Scientist: Which surface does this minibinder cover? The target is a DUF3224 domain-containing protein from Chloroflexota.

Target sequence: MSIHTKSDFKISSWDQRPYDEPKEGPKLLQTDVKRSFQGDIEAESIAVLLMCQADDGSAGYVATEKVVGRIGSRSGSFVIQHGGAVASGNVTDSFGYVVPGSGTDELQGLRGHCVWHHDEHEATFTLDYDIE

Starting binder, 94 residues: NDDNIEIKPKKIEIKRGIVRVYLEFESYKEVLVAAKRLLKGSEIITIFPGSDWTLVTAEKNGKEFSVMYSGNLIVLVAPPELKDDLLEIVKEAN

Colleague: A face built mostly of strands, mixing hydrophobic, polar and charged side chains. All the structures are models of the binder with its target, and every binding outcome is predicted from them rather than measured.

Scientist: Each round mutates the best binder so far, the baseline. What does N72->D do?

Colleague: Predicted affinity rises, and this becomes the baseline. The loop asparagine rests against target K10 and hydrogen-bonds to the target's I11 backbone. Aspartate trades those for a salt bridge with K10, so charge pairing probably helps.

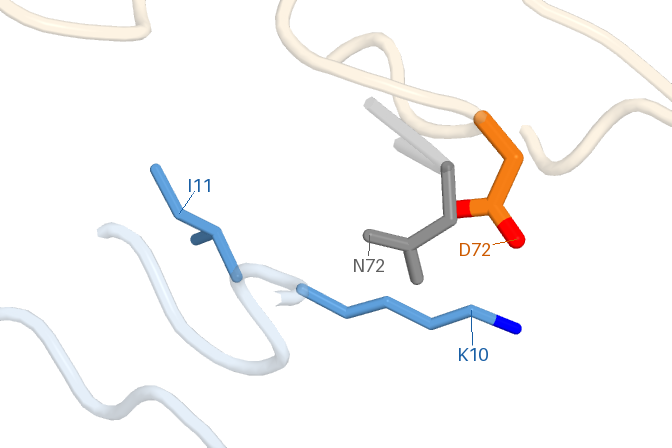
N72->D near target K10 and I11, with the old side chain gray, the new orange and target residues blue. Throughout, dashed lines are the polar contacts of just the one model drawn; only those that persist from model to model count as bonds in the text.

Scientist: And T46->H, in strand 3?

Colleague: The calculation favors it, so it is kept. Threonine only grazes the target. The longer histidine lies against target Q53 and G57 and hydrogen-bonds to the backbone at A54 and S58, apparently anchoring this patch.

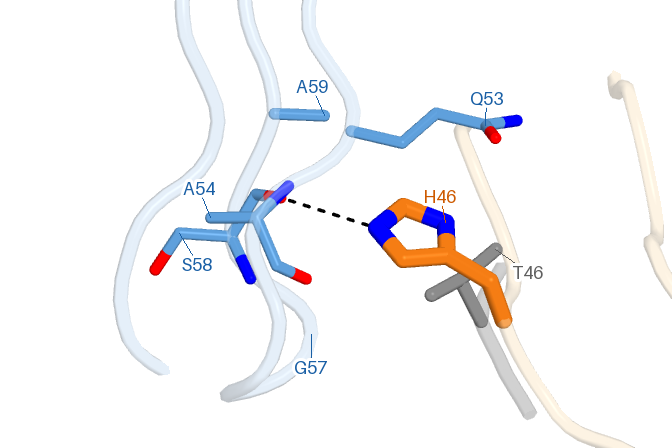
T46->H near target Q53, A54, G57 and S58.

Scientist: What about M68->N, in strand 5?

Colleague: Predicted affinity falls sharply, and methionine stays. It sits against target W14, a ring that short, polar asparagine probably covers poorly. The variant has no reliable modeled placement, so its contacts are unknown.

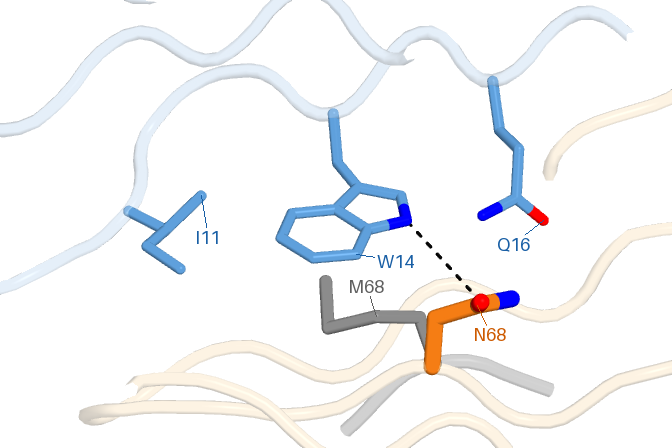
M68->N near target I11, W14 and Q16.

Scientist: How does V77->T fare, in strand 6?

Colleague: It scores about level with the baseline, which stands. Similarly shaped threonine preserves valine's contact with target Q16, though binder L55 loses target W14.

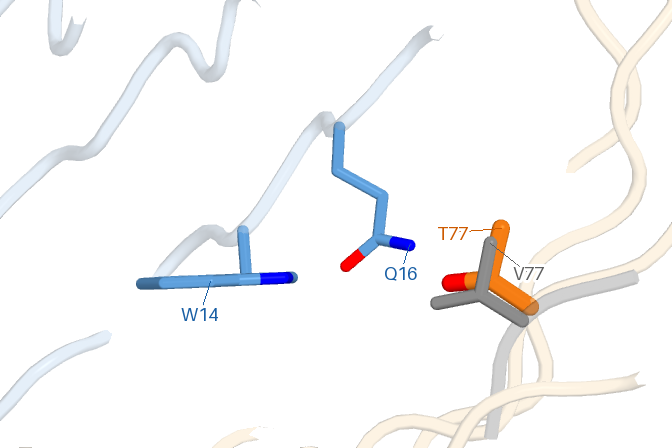
V77->T near target W14 and Q16.

Scientist: And I47->V, in strand 3?

Colleague: The predicted effect is neutral, so isoleucine remains. Either side chain merely brushes target G57, leaving little to gain or lose.

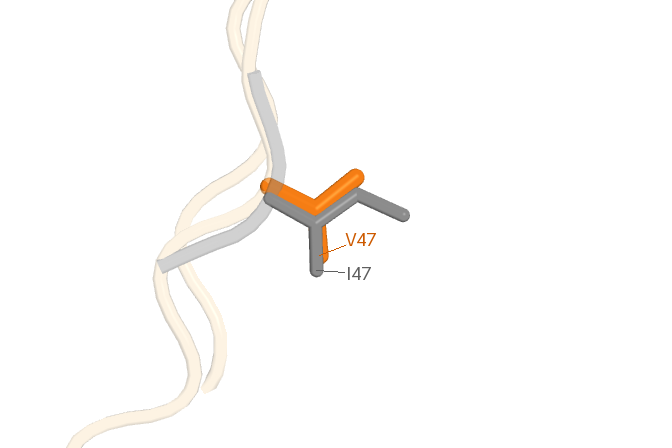
I47->V, with no target residue close enough to draw.

Scientist: What happens with T57->N, in strand 4?

Colleague: It is disfavored by the calculation and dropped. Asparagine turns a glancing contact with target Q53 into a hydrogen bond, but binder E64 loses its salt bridge to target K27. That loss may outweigh the gain.

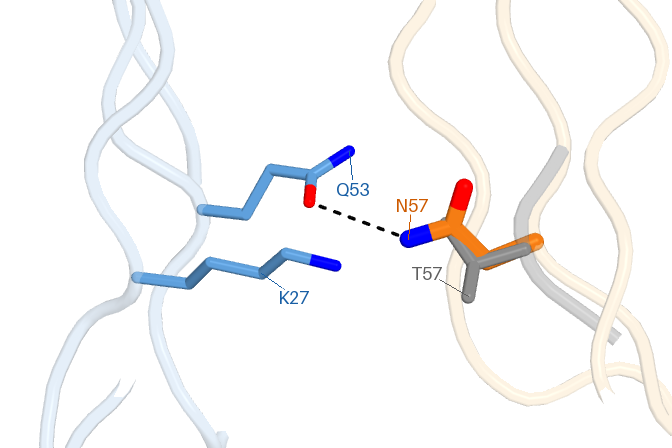
T57->N near target K27 and Q53.

Scientist: Back in strand 6, what about V77->G?

Colleague: Predicted affinity hardly moves, and valine stays. Glycine gives up target Q16, and binder V75 loses target W14. Binder R20 now touches and hydrogen-bonds to Q16, perhaps compensating.

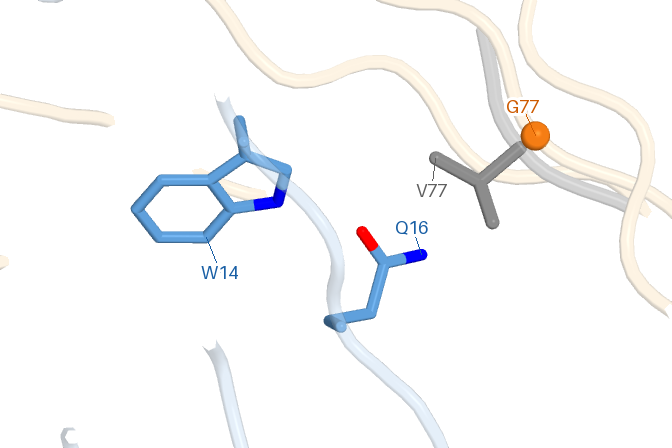
V77->G near target W14 and Q16.

Scientist: And L23->A, in strand 2?

Colleague: It scores about the same, leaving the baseline unchanged. Neither residue makes lasting contact with the target, although neighboring binder Y22 slips off target S13.

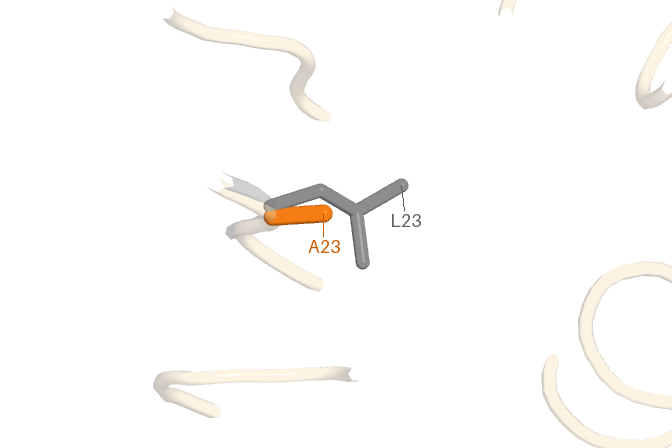
L23->A, with no target residue close enough to draw.

Scientist: What does the loop mutation D52->I do?

Colleague: The predicted effect is strongly negative, so aspartate stays. It nestles against target F9 and W116 and forms a salt bridge with target R35. Isoleucine cannot pair with that charge, a plausible cause, though the variant's placement is too uncertain to read contacts.

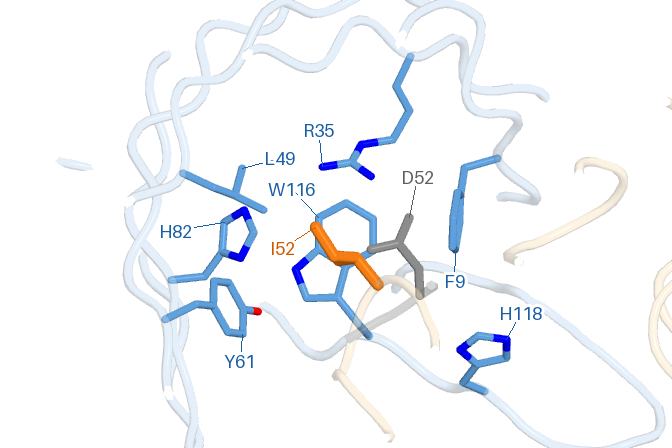
D52->I near target F9, R35 and W116.

Scientist: How about F48->R, in strand 3?

Colleague: It scores far below the baseline and is discarded. Phenylalanine covers target M51, A59, G60 and Y61. No dependable complex emerges with arginine, whose charge probably suits this largely nonpolar patch badly.

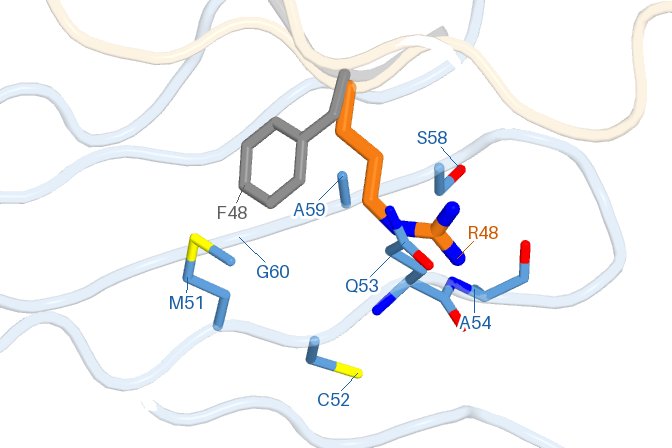
F48->R, laid onto the earlier design's pose, near target M51, A59 and G60.

Scientist: And P80->K, in a loop?

Colleague: The predicted effect is positive, and lysine joins the baseline. Neither residue steadily touches the target, and binder Y28 loses a hydrogen bond to target H118, so the contacts don't explain the gain.

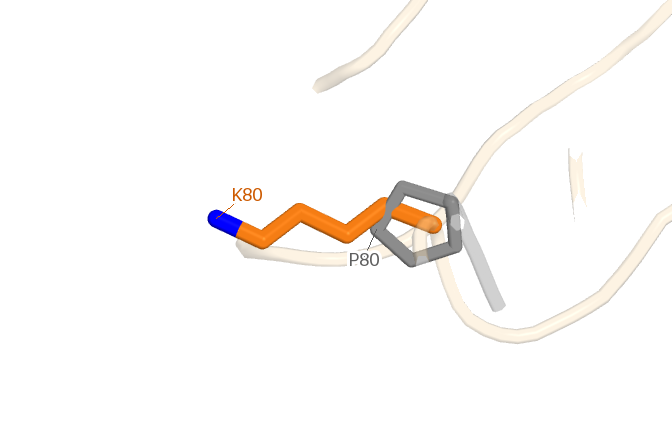
P80->K, with no target residue close enough to draw.

Scientist: What does the round with D52->L show?

Colleague: Predicted affinity falls steeply, so aspartate remains. Leucine touches target Y61 and W116 but loses F9 and the R35 salt bridge, while binder S51 loses its hydrogen bond to Y61. Together with isoleucine, this suggests the site needs the charge despite its aromatic surroundings.

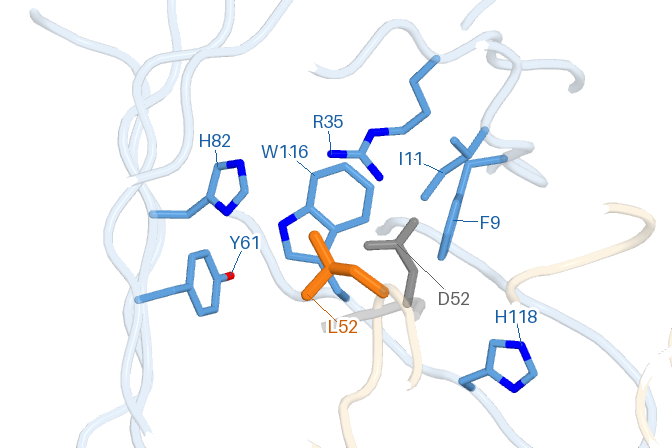
D52->L near target F9, R35, Y61 and W116.

Scientist: What about G71->Y, in a loop?

Colleague: The calculation has no clear preference, and glycine stays. Where glycine has no stable contact, tyrosine reaches target H118, E122 and A123 and hydrogen-bonds to the backbone at D119 and E122. Binder S70 loses target I11. Added contacts need not raise predicted affinity.

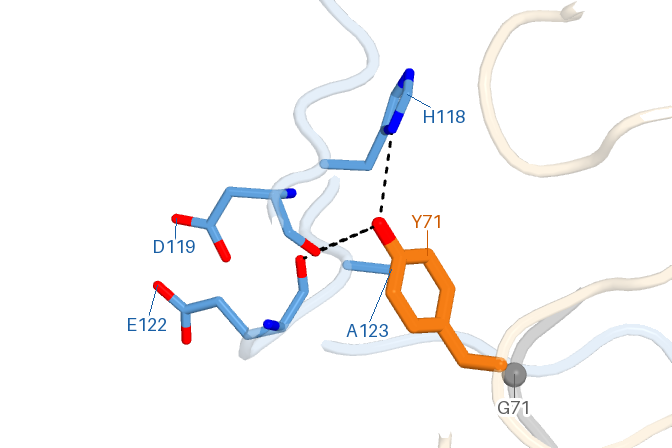
G71->Y near target H118, D119, E122 and A123.

Scientist: And L73->Y, in strand 6?

Colleague: It is heavily disfavored by the calculation and set aside. Leucine rests on target I11. Tyrosine also reaches target K10 and S12, hydrogen-bonding to the latter's backbone. Target K10 gains a salt bridge with binder E24 but comes near the binder's own K10. Repulsion or bulk may hurt, though the contacts leave the cause open.

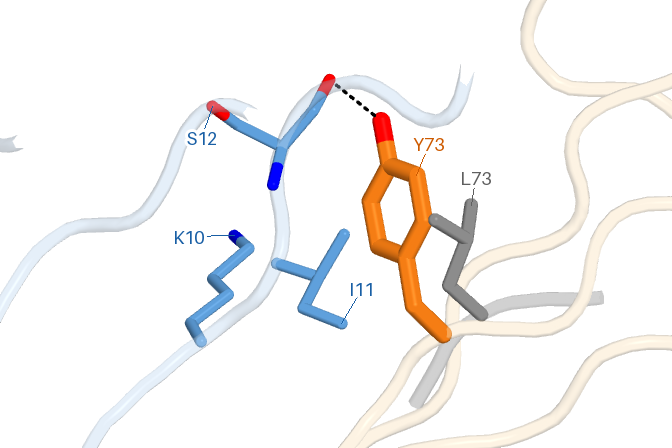
L73->Y near target K10, I11 and S12.

Scientist: How does R20->S fare, in strand 2?

Colleague: It scores above the baseline and replaces it. Arginine lies against target D15 and forms a salt bridge there, whereas serine only skims target W14. Binder I18 also loses its packing against target R17. These losses don't account for the improvement.

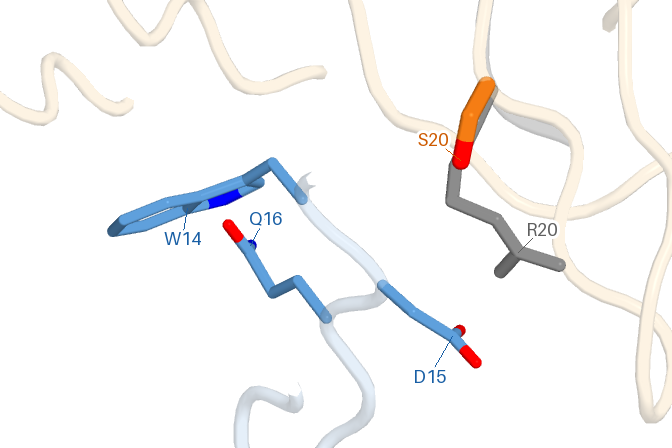
R20->S near target W14, D15 and Q16.

Scientist: And I18->L, in the same strand?

Colleague: Predicted affinity is essentially unchanged, so isoleucine stays. It lightly touches target Q16, R17 and P18, and leucine is similarly marginal against Q16 and P18.

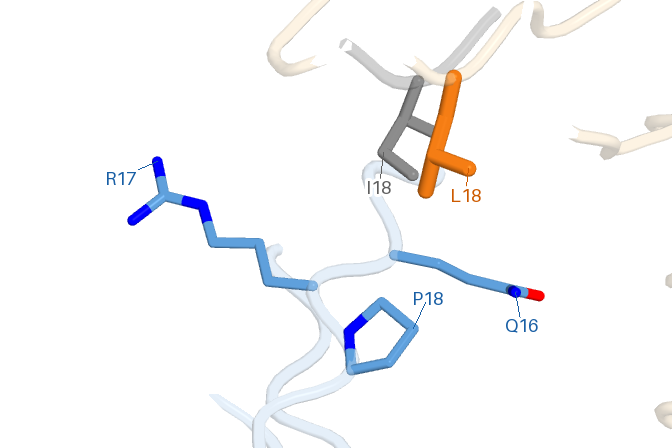
I18->L near target Q16, R17 and P18.

Scientist: What happens with L55->F, in strand 4?

Colleague: The predicted effect is large and negative, so leucine is retained. Both contact target W14 and Q16, but the ring extends to target M51 and Q53. Binder F48 loses M51, and binder H46 and S51 lose hydrogen bonds to target S58 and Y61, respectively. The extra bulk seems to unseat its neighbors.

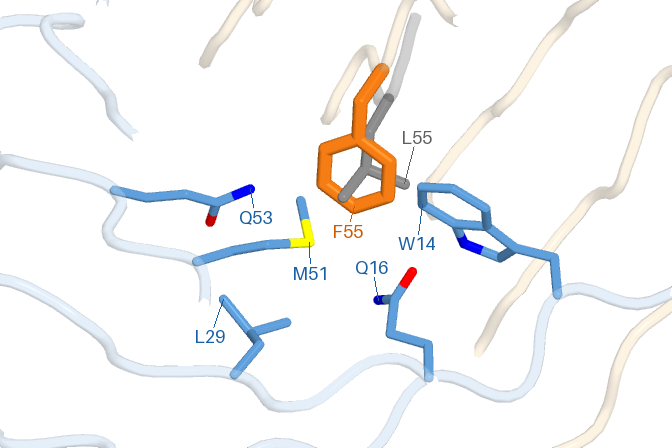
L55->F near target W14, Q16, M51 and Q53.

Scientist: And H46->Y, in strand 3?

Colleague: Predicted affinity falls, and histidine stays. Tyrosine still covers target Q53 and G57 but lacks the backbone hydrogen bonds to A54 and S58, and binder T57 loses its bond to Q53. Threonine at position 46 also lacks those backbone bonds, suggesting they give histidine its advantage.

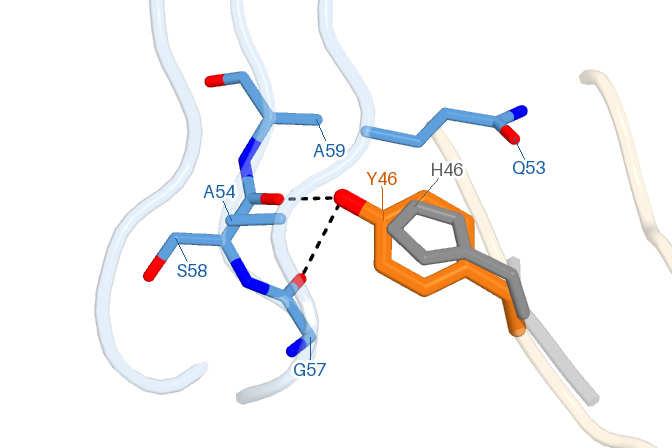
H46->Y near target Q53, A54, G57 and S58.

Scientist: Which design ranks highest overall?

Colleague: The one carrying N72->D, T46->H, P80->K and R20->S. It scores far above the start, with a confidently predicted interface.

Its sequence: NDDNIEIKPKKIEIKRGIVSVYLEFESYKEVLVAAKRLLKGSEIIHIFPGSDWTLVTAEKNGKEFSVMYSGDLIVLVAPKELKDDLLEIVKEAN

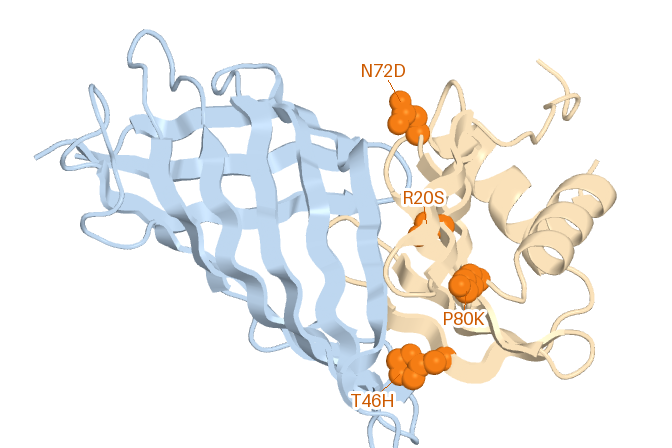
The final complex, target pale blue and binder pale orange, with side chains that differ from the start as orange spheres.

Scientist: So what does this target want from a binder?

Colleague: The predictions favor a fitted hydrophobic center: binder F48 on the patch around target M51, binder L55 and M68 on target W14, and binder L73 on target I11. Binder W53 spans much of this surface, though no mutation tests it.

Around that center, they favor aspartate at binder position 52, facing target R35, and histidine at 46, bonding to the target backbone. They also prefer binder D72, although its salt bridge is absent from the final model, and S20 and K80 for unexplained reasons. Binder positions 18, 23, 47, 71 and 77 tolerate the substitutions tried.

The calculation argues against polar or charged replacements at binder positions 48 and 68, hydrophobic ones at 52, aromatic rings at 55 and 73, tyrosine at 46 and asparagine at 57.